# Designing a nanobody against a RelE/StbE family toxin

An isoleucine on a helix lay at the heart of this site, surrounded by four side chains of the starting nanobody. The target was an mRNA interferase toxin of the RelE/StbE family, from a type II toxin-antitoxin system of Candidatus Nomurabacteria.

Target: MKIIPGKKFEKKVAKLPLVVQKALSSKLIIFVSNPFAVVLNNHQLHREKKQYRSINITADYRILYEQYDEDTVRLIDIDTHSNLY

Starting nanobody: QVQLQESGGGLVQAGDSLRLSCAASGRVNGIYIMGWFRQAPGKEREFVAASGGYEVYSDSVKGRFTISRNNAKNTVYLQMNSLKPEDTAVYYCVALIRELQSDGDTYEFRSYWGQGTQVTVSS

Modelled complex:
């Protein structure tokens, strides 16, 4: 699997709380192992964001990503679910 | 490309220690995250530990296992103390490695997996 971090995602990661940065490391490795692992709660978004999928990083934080092709994902954004949805 | 090779597995008794190693070889331009998964017979592969700037552990191994890296050797280690029969599994190394795309303007992380090393803990 290839992971392409977007500029918006990279900027936000640098400012995340430490606990979220730790969770990001484990959840990205879990994502690579199985993108649909139950802990990730991977699901498609609705309406104007239907091109994106969401995975859980912590209880509150989510990554939005786009399936670019069969083996490649683009990481679009990371924030609390209230700020993303 | 990149190859990951695990070593250090074996048969031990409950309470023993083992140290696993995983070396990345080939075209290694930068390692974002290295980690360990394990798979017991009849079970799904599960997360064990990861190192990517911070060390993170599954609840089942916290306090017993320690992940560390030697970046000069592109190698990750898993020190496994106080081993239990429940720790019996094939242990897989995984790495997210930085690669420049062919356009030279963007980069990506690509995942690589080792072949696995067997750890067996007898009671």
């Amino acid at each position: 699997m290839k992971i392409i971090p977007g500029k918006k995602f990279e900027k936000k990661v640098a400012k995340l709380p430490l606990v979220v940065q730790k969770a990001l490391s484990s959840k990205l490795i879990i994502f690579v192992s199985n993108p649909f692992a139950v802990v990730l709660n991977n699901h498609q978004l609705h309406r104007e964001k239907k091109q994106y999928r969401s995975i859980n990083i912590t209880a509150d934080y989510r990554i939005l990503y786009e399936q670019y092709d069969e083996d490649t994902v683009r990481l679009i954004d990371i924030d609390t679910h209230s700020n993303l949805y | 490309q990149v190859q990951l090779q695990e070593s250090g597995g074996g048969l031990v008794q409950a309470g023993d220690s083992l140290r696993l190693s995983c070396a990345a070889s080939g075209r290694v331009n930068g390692i974002y995250i290295m980690g360990w998964f394990r798979q017991a017979p009849g079970k799904e592969r599960e997360f064990v530990a990861a190192s990517g700037g911070y060390e993170v552990y599954s609840d089942s191994v916290k306090g017993r296992f320690t992940i560390s890296r030697n970046n000069a050797k592109n190698t990750v280690y898993l020190q496994m103390n106080s081993l239990k029969p429940e720790d019996t599994a094939v242990y897989y190394c995984v790495a997210l490695i930085r690669e420049l795309q062919s356009d030279g303007d963007t980069y990506e992380f690509r995942s690589y997996w080792g072949q696995g090393t067997q750890v067996t803990v007898s009671s």

Numbering ran sequentially along each chain, without an antibody scheme. The nanobody covered the helix around that isoleucine, target I29, while CDR3 paired with the target's N-terminal backbone at M1 and I3. All structures and binding changes were computed predictions, not measurements. Each round made two substitutions in the working design, the best nanobody so far.

## Round 1: positions 94 and 96

V to Y at position 94 and L to T at position 96 altered CDR3. Both old residues touched target I29, and the leucine also reached I3 and V32. The predicted effect was to reduce binding greatly. Y94 met target I29 and S33, T96 only grazed V32, and the pose shifted, costing several helix contacts. Crowding at 94 or lost hydrophobic surface at 96 could have been responsible.

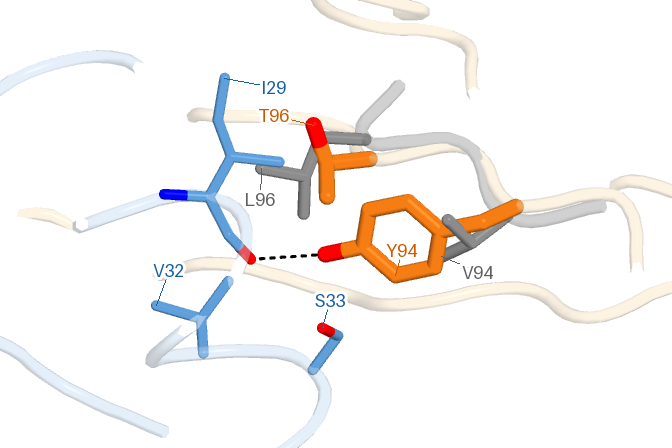
V to Y at 94 and L to T at 96 near target I29, V32 and S33, with old side chains gray (overlaid on the new pose), new ones orange and target residues blue. Each close-up shows one of several predicted models, with close polar atoms joined by dashes; the discussion ignores those that don't recur across predictions.

## Round 2: positions 32 and 109

Y to R at position 32 replaced a CDR1 ring lying against target L28. F to Y at position 109 changed a residue that touched target P5 and paired with I3's backbone. The variant was likely on par with the working design in modelled binding. R32 merely brushed target L24 and S25, while Y109 kept both contacts, suggesting that the L28 contact was dispensable.

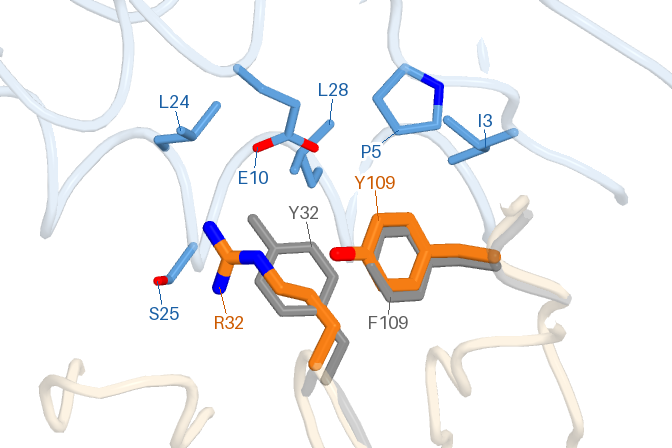
Y to R at 32 and F to Y at 109, with target I3, P5 and L28.

## Round 3: positions 54 and 94

Y to F at position 54 altered a CDR2 ring resting on target L18, Q21 and K22, and V to T at position 94 altered a neighbor of target I29. Predicted recognition of the target was poorer. Both new residues kept those contacts, though binder W113 lost target V32. Placing a hydroxyl beside the nonpolar I29 may have been costly.

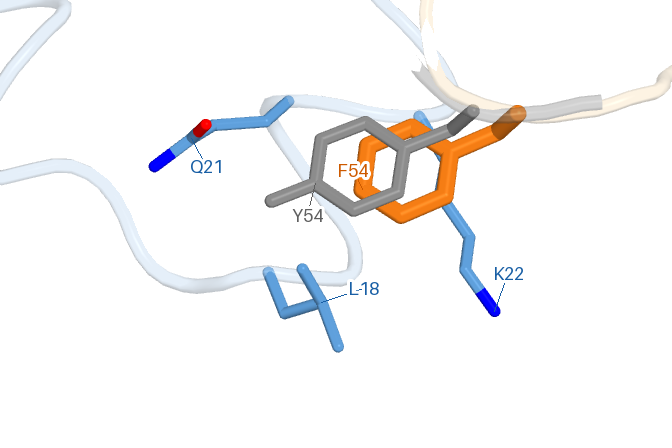
Y to F at 54, with target L18, Q21 and K22.

## Round 4: positions 54 and 56

Y to L at position 54 removed that same ring, and V to Y at position 56 enlarged a residue touching target K22 and S26. The computed effect was weaker binding. Y56 retained both partners, but L54 reached only K22, perhaps because leucine lacked the ring's breadth.

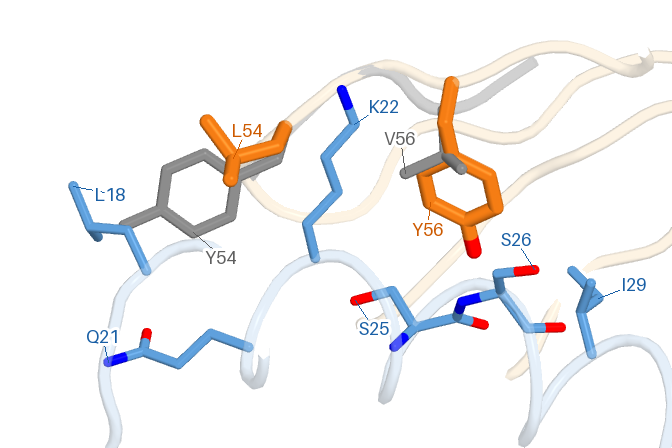
Y to L at 54 and V to Y at 56, with target L18, Q21, K22 and S26.

## Round 5: positions 108 and 110

E to Q at position 108 changed a residue skimming target K2, I3 and I4. R to D at position 110 reversed a positive charge beside target K2. The result was predicted to bind about as well as the working design. Q108 settled against K2 and I4, while D110 hardly met M1 or K2. Relieving the charge repulsion was apparently insufficient.

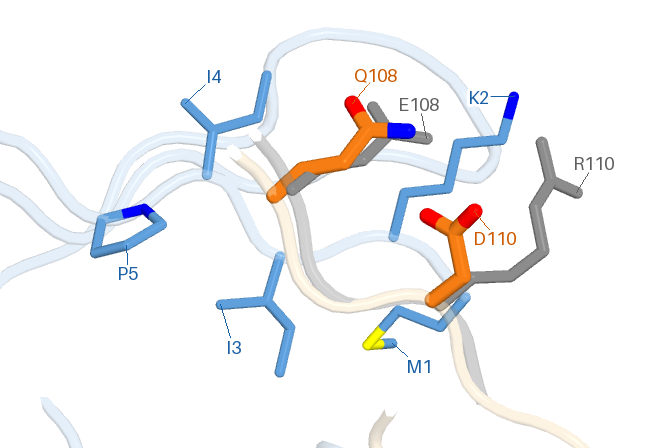
E to Q at 108 and R to D at 110, with target M1, K2 and I4.

## Round 6: positions 107 and 109

Y to W at position 107 replaced a residue that touched target P5 and hydrogen-bonded to E10, while F to L at position 109 removed another ring from P5. Modelled recognition was intact. W107 only brushed target I4 and P5, and L109 kept just its backbone bond to I3, which may have mattered more than either ring.

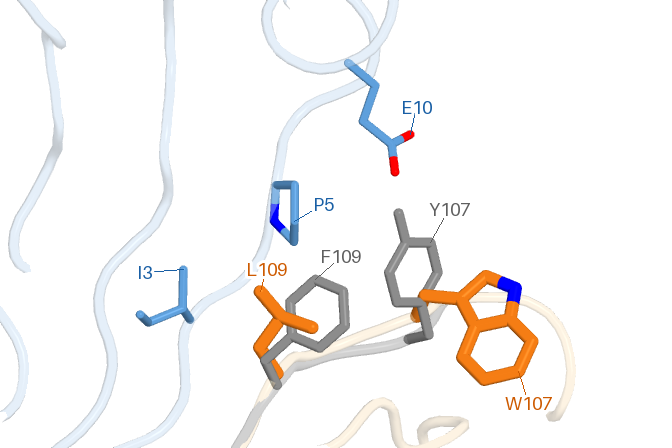
Y to W at 107 and F to L at 109, with target I3, P5 and E10.

## Round 7: positions 32 and 107

Y to S at position 32 and Y to L at position 107 removed the rings facing target L28 and target P5 and E10, respectively. Predicted binding was essentially unchanged. S32 had no stable partner, and L107 touched only P5. Both tyrosines seemed expendable, although new salt bridges from binder E108 and R110 to target K2 and D71 may have compensated.

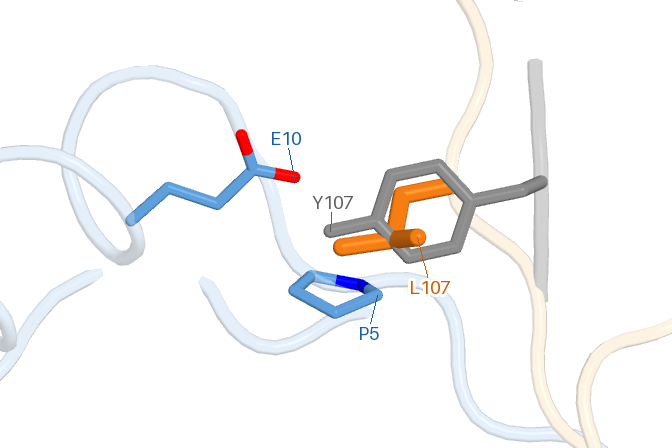
Y to L at 107, with target P5 and E10.

## Round 8: positions 108 and 110

E to D at position 108 and R to Q at position 110 revisited the loosely placed acid and the arginine beside target K2. This was predicted to be a better binder, and it became the working design. D108 lay against target K2 and I4, and Q110 hydrogen-bonded to M1's backbone. Since Q108 had made similar contacts without benefit, the new bond was a plausible contributor, though neither substitution was tested alone.

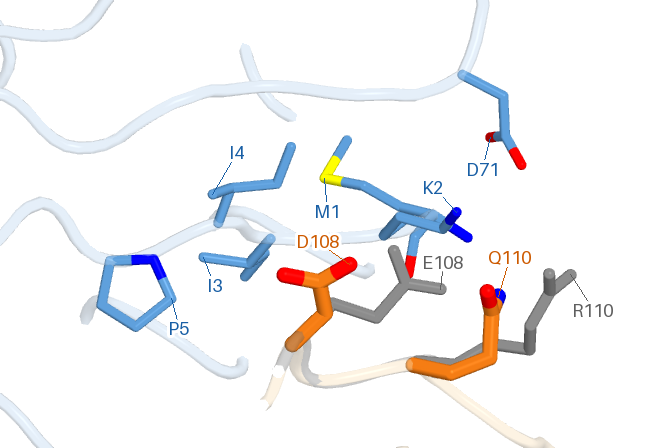
E to D at 108 and R to Q at 110, with target M1, K2 and I4.

## Round 9: positions 104 and 111

G to L at position 104 added a side chain where there was no lasting contact. S to D at position 111 changed a residue that hydrogen-bonded to target M1's backbone and touched V32. Predicted recognition was far poorer. L104 found no partner and D111 kept the serine's contacts, so the contacts did not explain the loss.

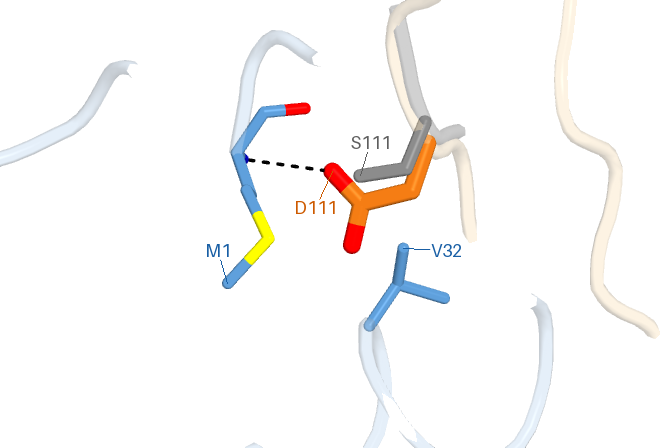
S to D at 111, with target M1 and V32.

## Round 10: positions 54 and 111

Y to F at position 54, over target L18, Q21 and K22, accompanied S to D at position 111, beside target M1 and V32. Computed binding fell sharply. Both residues kept their partners, while binder L96 lost target I29. The aspartate shared with round 9 may have suited this working design poorly, but the contacts offered little explanation.

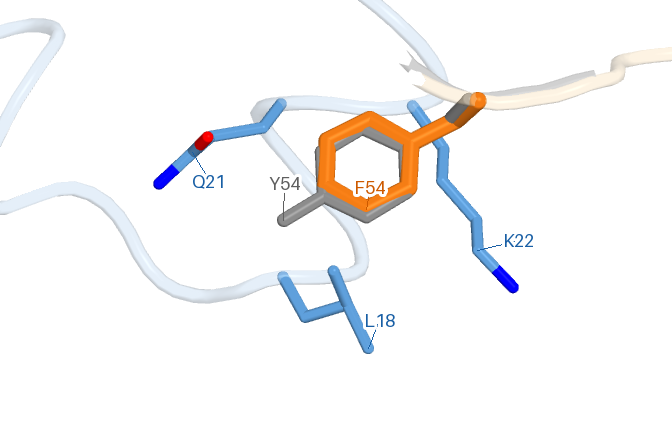
Y to F at 54, with target L18, Q21 and K22.

## Round 11: positions 52 and 108

G to S at position 52 changed a CDR2 residue grazing target S25, and D to V at position 108 changed one against target K2 and I4. The variant was likely a better binder by prediction, and it became the working design. S52 hydrogen-bonded to S25, and V108 kept both partners. The new bond could have helped, as could valine's nonpolar match to I4 and the lysine's hydrocarbon stem.

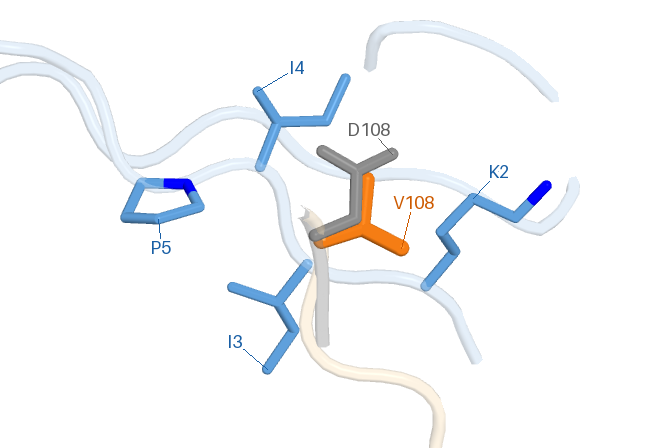
D to V at 108, with target K2 and I4.

## Round 12: positions 52 and 96

S to D at position 52 altered the new partner of target S25, and L to V at position 96 shortened the residue spanning target I3, I29 and V32. Modelled recognition was much poorer. D52 still bonded to S25, but V96 scarcely reached I29 and V32. An underfilled hydrophobic patch was a likely cause, echoing round 1, though the added charge could also have hurt.

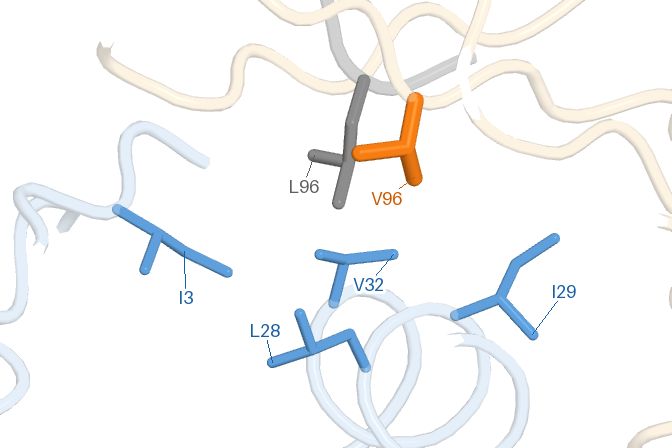
L to V at 96, with target I3, I29 and V32.

## Round 13: positions 54 and 96

Y to A at position 54 removed the ring on target L18, Q21 and K22, which by now also hydrogen-bonded to Q21. L to F at position 96 enlarged the residue on target I3, I29 and V32. Predicted binding dropped greatly. A54 kept only K22, while F96 retained its partners and added L28. The missing tyrosine, an oversized phenylalanine or both may have been responsible.

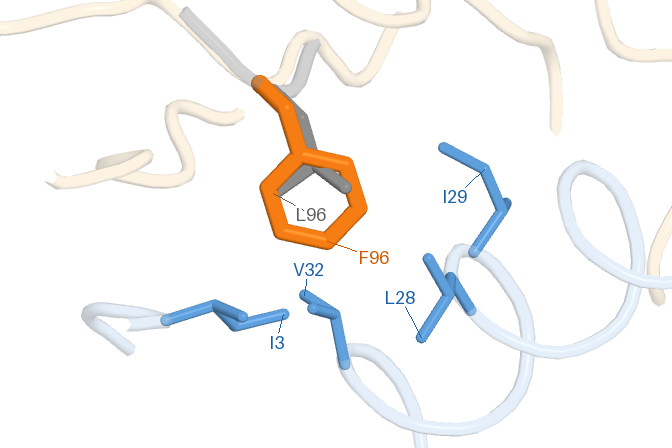
L to F at 96, with target I3, L28, I29 and V32.

## Round 14: positions 104 and 111

G to L at position 104 and S to D at position 111 repeated round 9, with the glycine still lacking a partner and the serine still on target M1 and V32. This time the prediction was a better binder, which became the working design. L104 now met target I4 and Y68, D111 preserved the serine's contacts, and binder Q101 reached target K2. Only S52 and V108 distinguished this variant from round 9. Perhaps V108, itself beside I4, helped the leucine settle there.

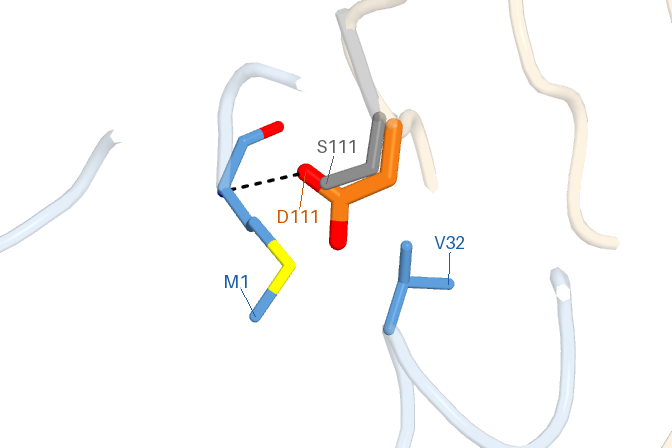
S to D at 111, with target M1 and V32.

## Round 15: positions 56 and 109

V to L at position 56 lengthened the residue on target K22 and S26, and F to L at position 109 again removed the ring from target P5. Computed recognition was poorer. L56 lost K22, L109 kept only its backbone bond, and framework F47 lost target S26 and I29. With L109 tolerated in round 6, extra bulk at 56 seemed the likelier cause.

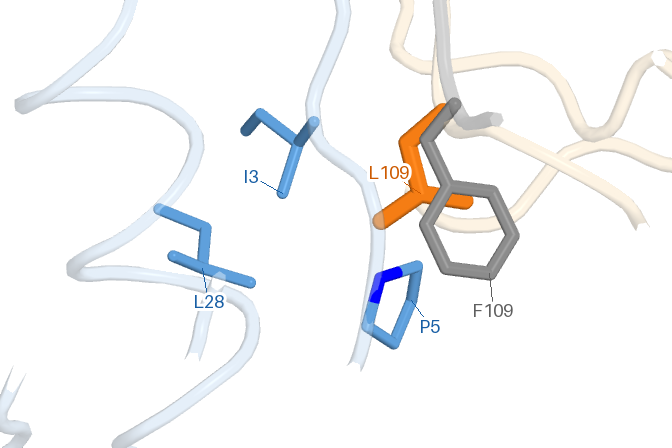
F to L at 109, with target I3 and P5.

## Round 16: positions 53 and 54

G to R at position 53 changed a residue without stable contacts, and Y to F at position 54 removed the hydroxyl from the ring bonded to target Q21. The predicted effect on binding was essentially nothing. F54 touched Q21 and K22 but lost L18, while R53 hydrogen-bonded to Q21, possibly standing in for the tyrosine.

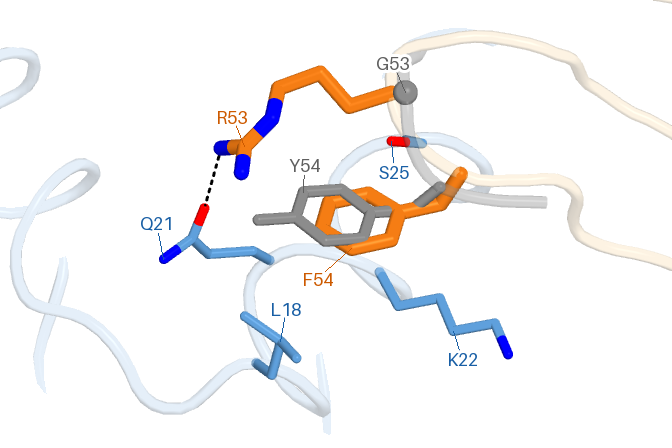
G to R at 53 and Y to F at 54, with target L18, Q21 and K22.

## Round 17: positions 53 and 109

G to R at position 53, again replacing the unpartnered glycine, accompanied F to L at position 109, beside target I3 and P5. Modelled binding was on par with the working design. R53 only grazed target Q21, while L109 kept the backbone bond and touched I3 and P5. This further implicated position 56 in round 15.

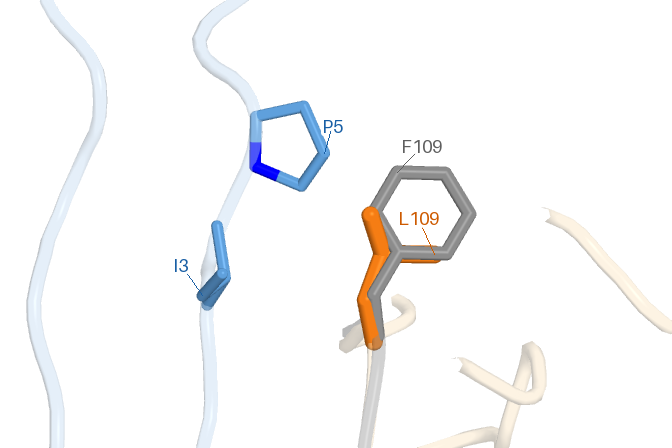
F to L at 109, with target I3 and P5.

## The resulting nanobody

The best design came from round 14 and carried S52, L104, V108, Q110 and D111. It was predicted to bind far better than the start, with a confidently modelled interface.

Final nanobody: QVQLQESGGGLVQAGDSLRLSCAASGRVNGIYIMGWFRQAPGKEREFVAASSGYEVYSDSVKGRFTISRNNAKNTVYLQMNSLKPEDTAVYYCVALIRELQSDLDTYVFQDYWGQGTQVTVSS

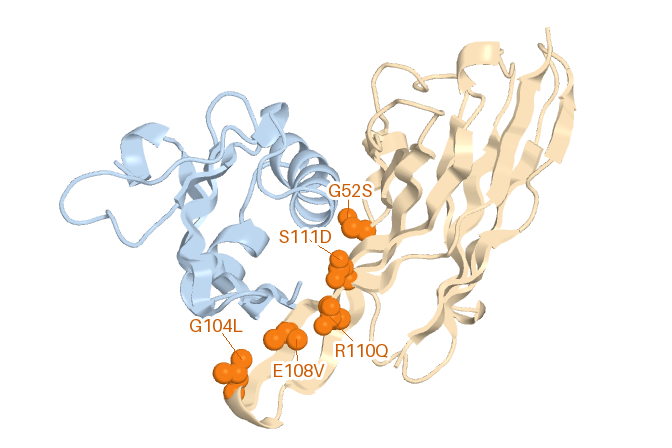
The final complex, with the target pale blue, the binder pale orange and side chains that differ from the start as orange spheres.

## What the target wanted

The predictions favored a hydrophobic cover over target I29 and its helix, supplied by binder I33, F37, F47, V94 and L96. Every variant that altered 94 or 96 fared worse, although always alongside a second substitution. In CDR2, they favored a small hydrogen-bonding residue at 52 for target S25, an aromatic ring at 54 for Q21 and K22, and a compact valine at 56.

In CDR3, the favored design kept backbone pairing from 109 and 111 to target I3 and M1, with glutamine at 110 bonding to M1 and nonpolar residues at 104 and 108 near target I4 and K2. Positions 32, 53, 107 and 109 tolerated other side chains. The predictions argued against resizing 96, placing bulk or polarity at 94, enlarging 56 or removing the ring at 54. They also warned against judging a pair out of context, since L104 with D111 helped only once S52 and V108 were present.